The target is an HTH merR-type domain-containing protein from Bacillaceae.

Target sequence: MLFTTGEVYKITGLTERSIRYYSNLDLLNTKKNANGQLVLFKSDLEKIVQILAAKITGYKLKDLIDQQPSLTFIKNDMTQMIADLENILFHLDLTDSEENLMKNIKLLQNYNTRYLRNR

Starting binder sequence: QEELDEFLKIFEKMIKLYFKIIEALKKSNFEDFKEFVDFLESQAKKHEPIADFFNKLQKELKKKEKKKN

Computed backbone of the complex, before any changes:
Amino acid sequence: MLFTTGEVYKITGLTERSIRYYSNLDLLNTKKNANGQLVLFKSDLEKIVQILAAKITGYKLKDLIDQQPSLTFIKNDMTQMIADLENILFHLDLTDSEENLMKNIKLLQNYNTRYLRNR
Amino acid sequence: QEELDEFLKIFEKMIKLYFKIIEALKKSNFEDFKEFVDFLESQAKKHEPIADFFNKLQKELKKKEKKKN
């Protein structure tokens, strides 16, 4: 099953520029049809899903060239991020003091460090 | 398919949490929070188009599966 970049854009809003960018990084296995149009396999769409999901969790594209994390691994990362965000929101909802403010700053700093340090 | 649906639910929940936290931080109006607000706003802007992509792709794959039969 093959998709043109125009079909992908119409379906998803993902631009051809983005698709060419990922293909130039060797993250996709696209090819050109007889008219010179860039075409994607279904497996390329699945790779795009994984690329976009990884970017949500703080991966840089250069890190993905060697190894793309599975969607399941990314989902587990997001579940942990949600738990940490819920904790931050809980403390913010209770905030009406200087001590809680400093606690919230530390929670935000820890969130940022935790999810960026390992990426 | 089920894996994608579960991922989308988690993803939408995270986006809602980002907006709630952004709103709460803006109410405090402390300069110390500005960098965190900017960070969270940039993440939310990245996430919305990705969520649209996943939802649209999922719908198209379901349509093609039904037409096969």
């Amino acid at each position: 099953m093959l998709f043109t970049t125009g079909e992908v854009y119409k379906i998803t809003g993902l631009t051809e520029r983005s698709i060419r960018y990922y293909s130039n990084l060797d993250l996709l296995n696209t090819k050109k049809n007889a008219n010179g149009q860039l075409v994607l396999f279904k497996s390329d769409l699945e790779k795009i899903v994984q690329i976009l999901a990884a970017k949500i969790t703080g991966y840089k594209l250069k890190d993905l060239i060697d190894q793309q994390p599975s969607l399941t691994f990314i989902k587990n990362d997001m579940t942990q991020m949600i738990a940490d965000l819920e904790n931050i929101l809980f403390h913010l909802d209770l905030t009406d003091s200087e001590e809680n403010l400093m606690k919230n700053i530390k929670l935000l700093q820890n969130y940022n460090t935790r999810y960026l340090r390992n990426r | 398919q089920e894996e994608l649906d579960e991922f989308l639910k988690i993803f939408e929940k995270m986006i809602k949490l980002y907006f709630k936290i952004i709103e709460a931080l803006k109410k405090s109006n402390f300069e110390d929070f500005k960098e965190f607000v900017d960070f969270l706003e940039s993440q939310a802007k990245k996430h919305e188009p990705i969520a649209d992509f996943f939802n649209k792709l999922q719908k198209e794959l379901k349509k093609k599966e039904k037409k096969k039969n």

All structures and outcomes here are computed predictions, and none has been checked by experiment.

Does changing the binder's Ile10 to Glu and Ile21 to Lys improve predicted recognition of the target? No, it worsens compared with the starting design, which remains the parent for the next trial. Both isoleucines lie on the binder's first helix, Ile10 against the target's Lys75, Met78 and Ile82, and Ile21 against its Leu85, Ile88 and Leu89. The variant has no reliable bound structure, but charges probably suit these largely hydrophobic surfaces poorly.

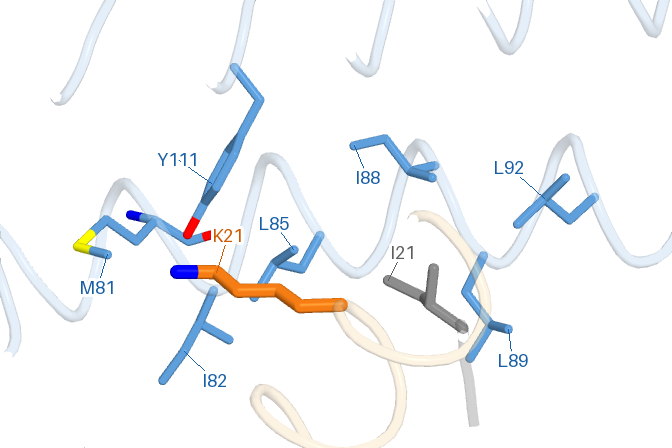
Ile21 to Lys, overlaid on the parent's pose near target Leu85, Ile88 and Leu89, with the old side chain gray, the new one orange and target residues blue. Throughout, dashed lines are the polar contacts of just the one model drawn; the text goes by what most predictions agree on, which may be fewer bonds.

Is the variant with Lys13 to Met and Ile50 to Leu predicted to strengthen or weaken binding? It is predicted to weaken it, and is dropped. In the parent, Lys13 touches target Ile82 and forms a salt bridge with Glu86, while Ile50, on the second helix, meets target Leu52 and Ile56. The new contacts are uncertain. Methionine cannot form that salt bridge and leucine branches differently from isoleucine, so either could be responsible.

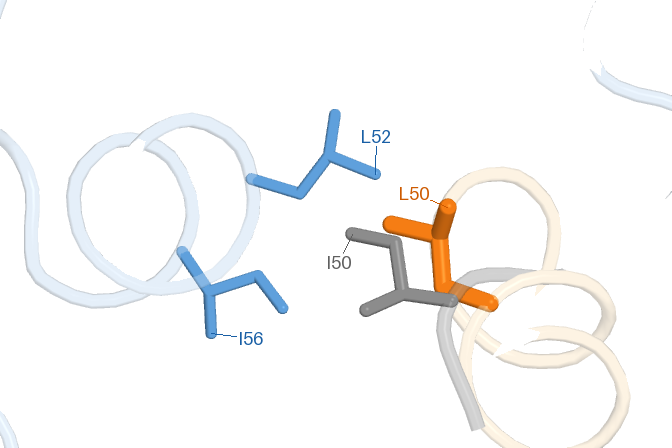
Ile50 to Leu beside target Leu52 and Ile56.

In which direction does Glu60 to Met shift predicted affinity? Downward, so the parent stays. Glu60 lies late in the binder's second helix, against target Ile11. Methionine might seem a natural partner for isoleucine, yet the variant finds no convincing placement, and the contacts do not explain why.

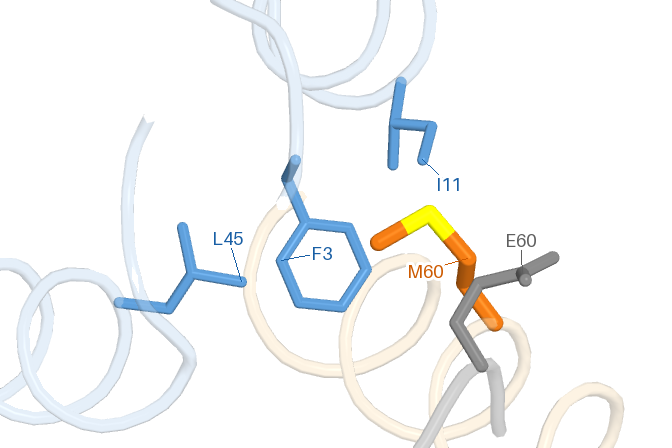
Glu60 to Met near target Phe3, Ile11 and Leu45.

Does Glu60 to Leu confer improved recognition in the model? No, predicted recognition worsens, and Glu60 is kept. This branched side chain also leaves the binding arrangement unresolved. Taken with the methionine trial, it suggests that hydrophobicity alone is not enough beside target Ile11.

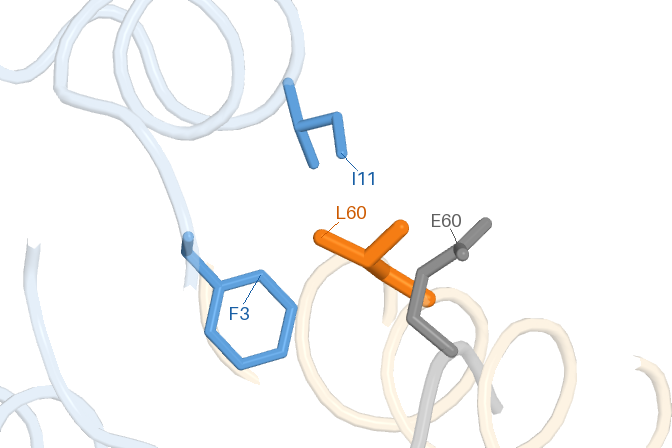
Glu60 to Leu near target Phe3 and Ile11.

Are Phe33 to Leu and Phe53 to Leu together predicted to strengthen or weaken binding? They are predicted to weaken it, and neither is kept. On the binder's second helix, Phe33 covers target Leu101, Ile105 and Leu108, while Phe53 spans target Thr12, Leu14, Ile48, Val49 and Leu52. The variant cannot be placed with confidence. Leucine may be too small to replace a broad ring at one or both sites.

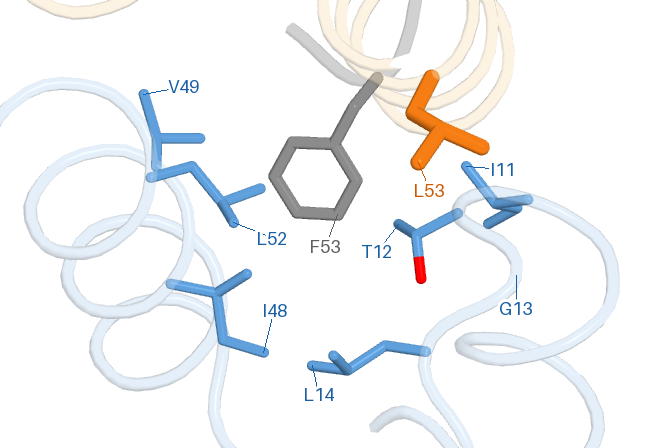
Phe53 to Leu among target Thr12, Leu14, Ile48, Val49 and Leu52.

Which way do Tyr18 to Met and Ile50 to Phe move affinity? Downward; affinity likely drops, and the parent stands. The binder's Tyr18 rests on target Leu85 and hydrogen bonds to Tyr111. Methionine lacks its hydroxyl, and a ring at position 50 could crowd target Leu52 and Ile56. With no dependable model of the new complex, both explanations remain open.

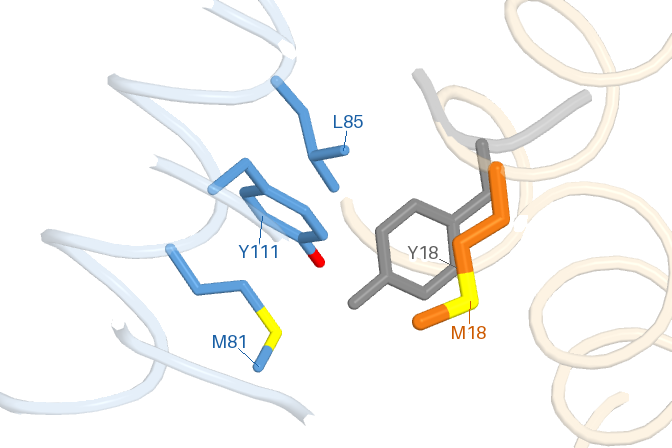
Tyr18 to Met near target Met81, Leu85 and Tyr111.

Does Phe39 to Met confer improved recognition of the target? Yes, predicted recognition improves, and this variant becomes the parent. Phe39, on the binder's second helix, only grazes target Tyr111 and Asn112, whereas Met39 settles against Asn112, Leu116 and Arg119. A flexible chain probably follows this partly polar surface better than a rigid ring. Elsewhere, binder Phe7 gains target Ile56 and binder Phe36 gains target Ile105, while binder Lys56 loses target Ile11.

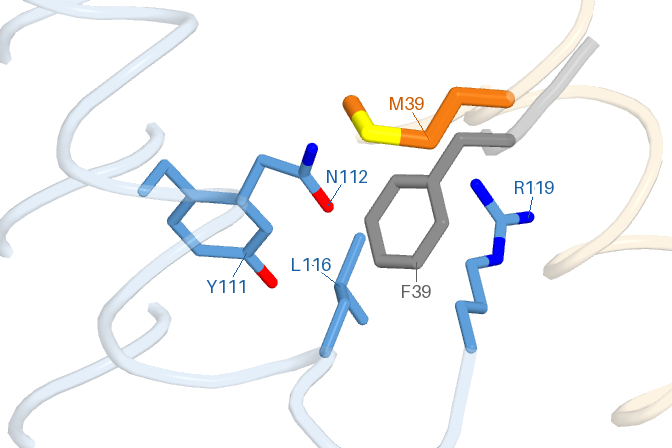
Phe39 to Met beside target Tyr111, Asn112, Leu116 and Arg119.

Is the variant with Glu3 to Ile and Ile21 to Trp predicted to strengthen or weaken binding? It is predicted to weaken it greatly, and is discarded. Glu3, near the binder's N terminus, touches target Leu71 and makes a hydrogen bond to Thr72 that an isoleucine side chain cannot. Tryptophan may also be too bulky for the space by target Leu85, Ile88 and Leu89. The modelled complex is too uncertain to show either effect.

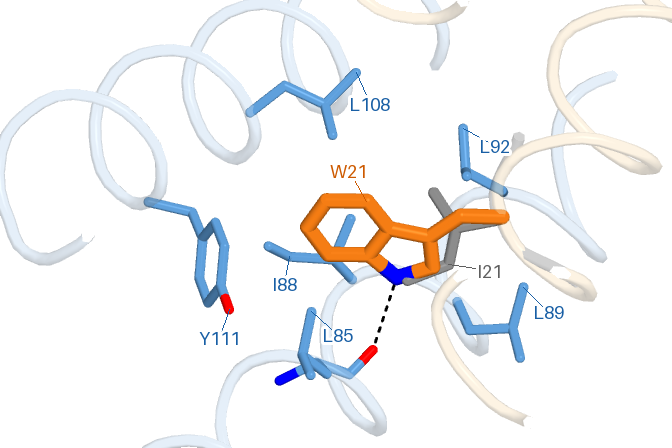
Ile21 to Trp near target Leu85, Ile88, Leu89 and Leu92.

In which direction do Phe11 to Leu and Phe33 to Leu shift predicted affinity? Sharply downward, so the parent is retained. The binder's Phe11 contacts target Ile56 and Met78, and its Phe33 now reaches target Leu92, Leu101, Asn104, Ile105 and Leu108. No trustworthy arrangement emerges for the variant. Leu33 has appeared in two losing pairs, which hints that the ring matters there, but it has not been tested alone.

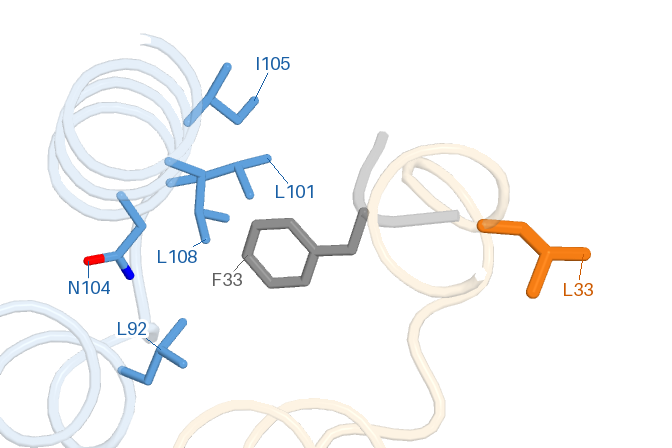
Phe33 to Leu, overlaid on the parent's pose near target Leu101, Ile105 and Leu108.

Do Phe30 to Trp and Met39 to Phe improve modelled recognition? No, it becomes much worse, and both are rejected. The binder's Phe30 lies against target Leu101, and Met39 against target Asn112, Leu116 and Arg119; where their replacements sit is unclear. Restoring Phe39 undoes a substitution that helped on its own, so it probably contributes, though the larger ring at position 30 may add a cost.

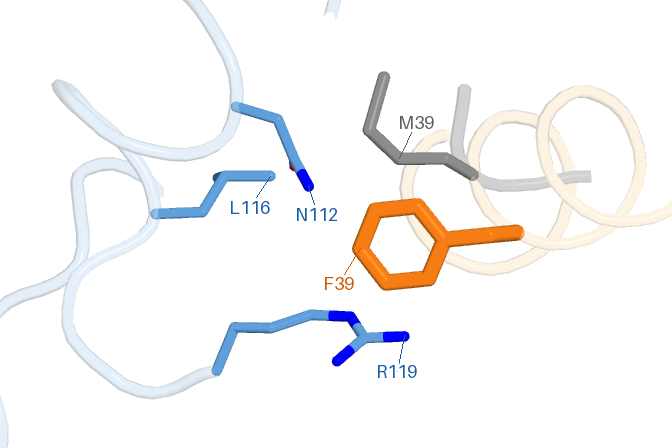
Met39 to Phe beside target Asn112, Leu116 and Arg119.

Is the variant with Phe36 to Tyr and His47 to Asn expected to bind more strongly or more weakly? It is expected to bind far more weakly, and the parent stays. On the binder's second helix, Phe36 presses against target Ile105, Leu108 and Gln109, and His47 against target Ile56. The variant lacks a credible binding mode. One substitution adds a hydroxyl and the other removes a ring, both beside hydrophobic partners, and this trial cannot separate them.

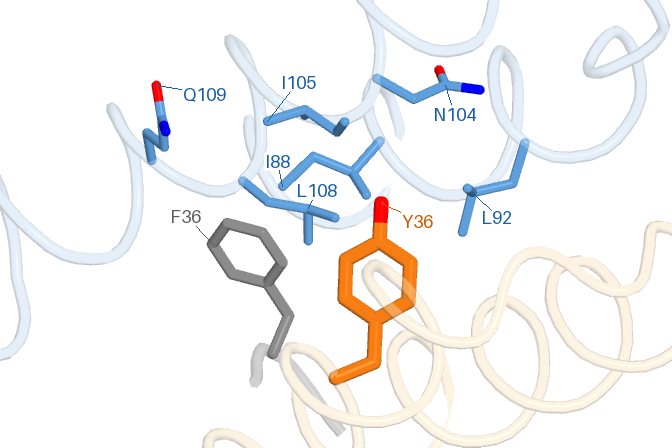
Phe36 to Tyr, overlaid on the parent's pose near target Ile105, Leu108 and Gln109.

Which way do Leu17 to Val and Lys20 to Val move affinity? Steeply downward, by prediction, and neither is carried forward. The binder's Leu17 reaches target Ile82, Leu85 and Glu86, and its Lys20 lies along target Leu89. The new interface is unresolved. Valine is shorter than either residue and less favorable in a helix, so it may lose reach, unsettle the first helix, or both.

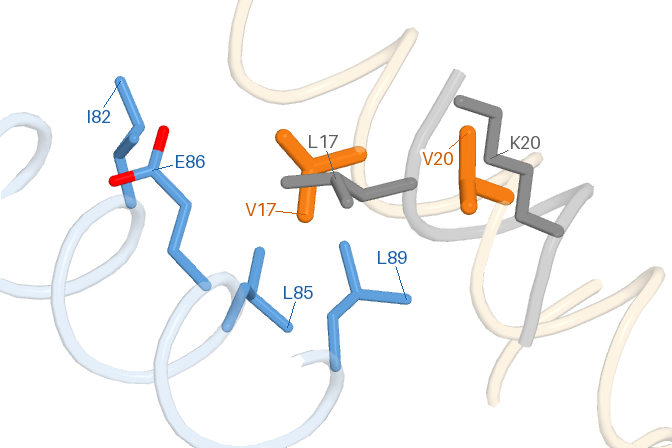
Leu17 to Val and Lys20 to Val facing target Ile82, Leu85, Glu86 and Leu89.

Does Phe36 to Tyr alone confer improved recognition? No, predicted recognition worsens greatly, and Phe36 stays. A single added hydroxyl is enough to leave the binder without a well-defined position on the target. Burying a polar group without a hydrogen-bond partner is costly, and the spot by target Ile105 and Leu108 may offer neither a partner nor room. This substitution could therefore account for the earlier loss with Asn47.

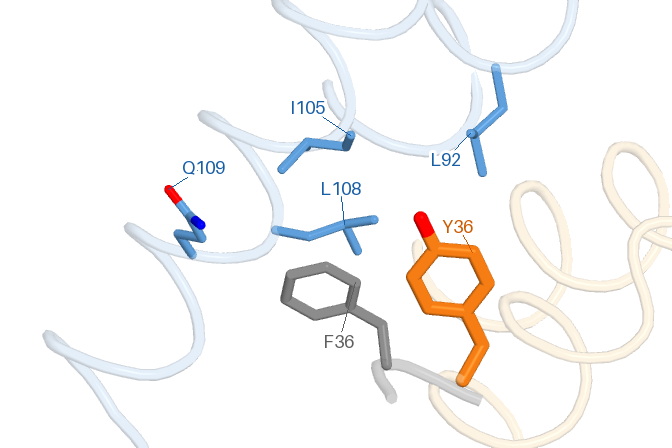
Phe36 to Tyr, overlaid on the parent's pose near target Leu92, Ile105, Leu108 and Gln109.

Is the Leu40 to Trp variant predicted to strengthen or weaken binding? It is predicted to weaken it severely, and is set aside. Leu40, on the binder's second helix, has no consistent contact with the target, and the variant cannot be reliably positioned. Interface contacts do not explain the result, although the large ring might disturb the binder's own fold.

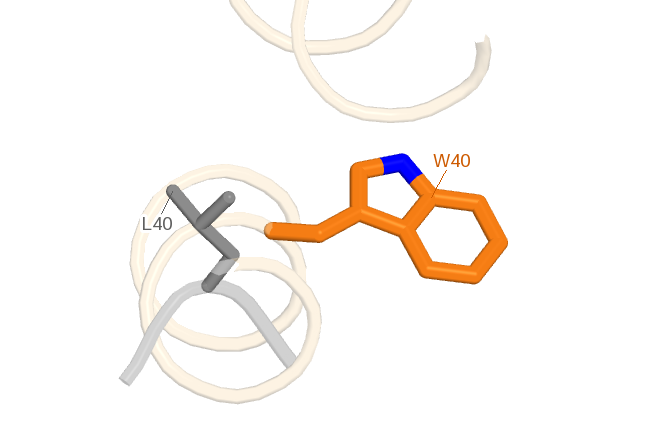
Leu40 to Trp, overlaid on the parent's pose, with no target residue close enough to be drawn.

In which direction do Phe11 to Thr and Glu60 to Tyr shift predicted affinity? Strongly upward, and the variant becomes the parent. Thr11 keeps the contact with target Ile56 but gives up Met78. Tyr60 keeps target Ile11 and adds Phe3, suggesting that an aromatic ring offers a reach or shape that methionine and leucine do not.

The first helix also changes its contacts. Binder Leu4 and Phe7 gain target Val49, while Phe7 loses target Ile56, Ile10 loses target Lys75, and Glu3 loses its hydrogen bond to target Thr72. The smaller threonine may let this helix resettle, but neither substitution can be credited alone.

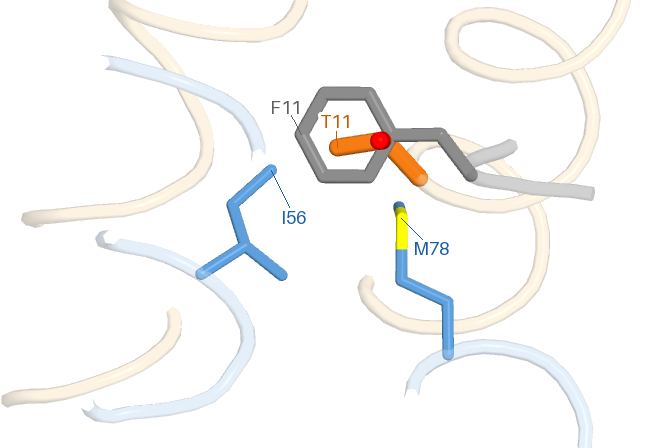
Phe11 to Thr beside target Ile56 and Met78.

Do Ile10 to Tyr and Leu61 to Tyr confer improved recognition? Yes, predicted recognition improves, and both pass into the new parent. Tyr10 retains target Met78 and Ile82 and adds Thr79. Leu61 has no lasting target contact, but Tyr61 reaches target Lys42. Tyrosine plausibly suits both sites because it pairs a broad ring with a polar tip, though their separate contributions are unknown. Binder Met14 also gains contacts with target Met78 and Leu85, while binder Phe30, Asp32 and Phe33 lose target Leu101, Ile105 and Leu92, respectively.

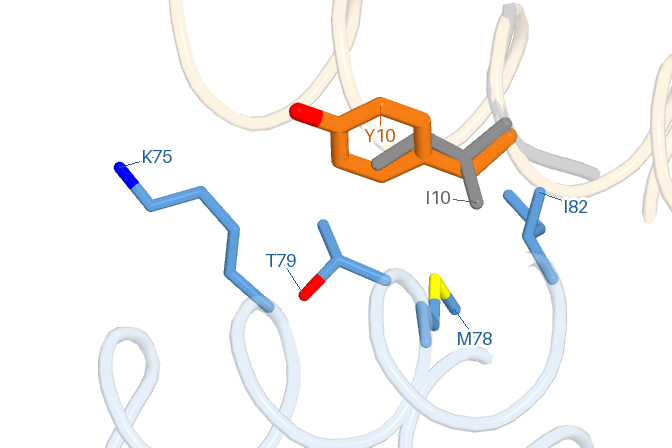
Ile10 to Tyr near target Lys75, Met78, Thr79 and Ile82.

Is the variant with Ser28 to Arg and Phe36 to Tyr predicted to strengthen or weaken binding? It is predicted to weaken it greatly, so the parent is unchanged. Ser28, in the loop between the binder's helices, just brushes target Leu94, and Phe36 still meets target Ile105, Leu108 and Gln109. The variant's placement is uncertain. Because Tyr36 is damaging by itself in an earlier parent, it is the likelier cause, and little can be said about Arg28.

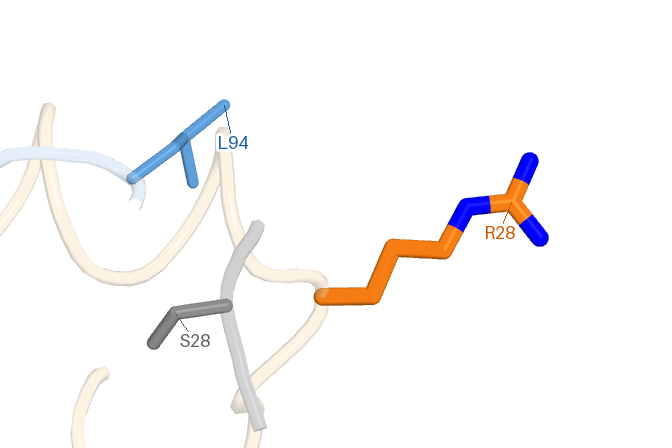
Ser28 to Arg, overlaid on the parent's pose near target Leu94.

Which way do Ile21 to Ser and Ala24 to Ser move affinity? Downward; affinity likely drops a long way, and neither is kept. The binder's Ile21 fits against target Leu85, Ile88 and Leu89, and its Ala24 against target Leu92. No clear complex is predicted for the variant. Small, polar serines probably leave this hydrophobic stretch poorly covered.

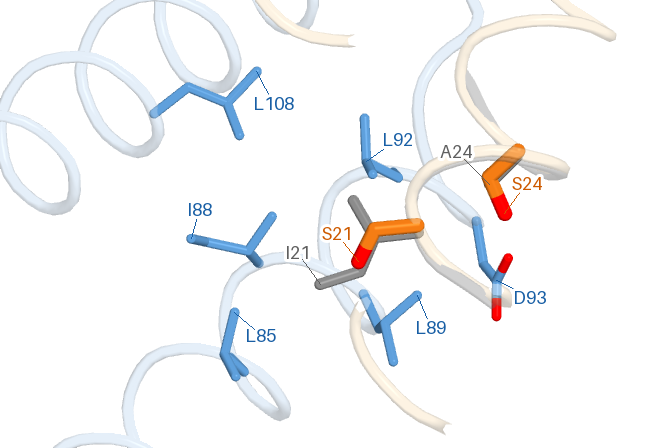
Ile21 to Ser and Ala24 to Ser near target Leu85, Ile88, Leu89 and Leu92.

The best design overall carries Ile10 to Tyr, Phe11 to Thr, Phe39 to Met, Glu60 to Tyr and Leu61 to Tyr. It is predicted to bind far better than the starting design, and its interface is modelled with confidence.

Final binder sequence: QEELDEFLKYTEKMIKLYFKIIEALKKSNFEDFKEFVDMLESQAKKHEPIADFFNKLQKYYKKKEKKKN

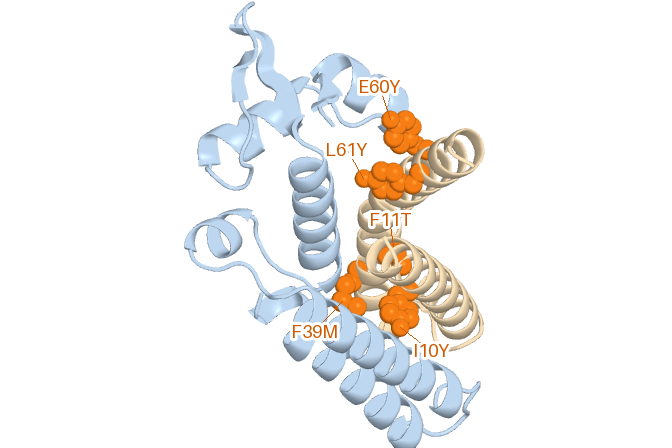
The final complex, with the target pale blue, the binder pale orange and the side chains that differ from the start as orange spheres.

For this target, the predictions favor two helices covering a long, mostly hydrophobic surface. On the binder's first helix, Phe7, Met14, Leu17 and Ile21 supply nonpolar side chains along the target's stretch from Leu71 to Leu89. Binder Glu6 and Lys13 add salt bridges to target Lys75 and Glu86, and binder Tyr18 hydrogen bonds to target Tyr111. On the second helix, Phe33 and Phe36 cover target Ile105 and Leu108, while Ile50, Phe53 and Phe54 cover the patch around target Leu52.

The predictions also favor flexible methionine at binder position 39, facing target Asn112 and Leu116. They favor tyrosine at 60, facing target Phe3 and Ile11, together with a small threonine at 11, and a further pair of tyrosines at 10 and 61.

The clearest substitutions to avoid, each unfavorable alone, are tyrosine at binder position 36, tryptophan at 40, and methionine or leucine at 60. Paired trials argue more tentatively against charged, small polar or very bulky residues at 21, against shortening 17 and 20, and against losing the rings at 33 and 53.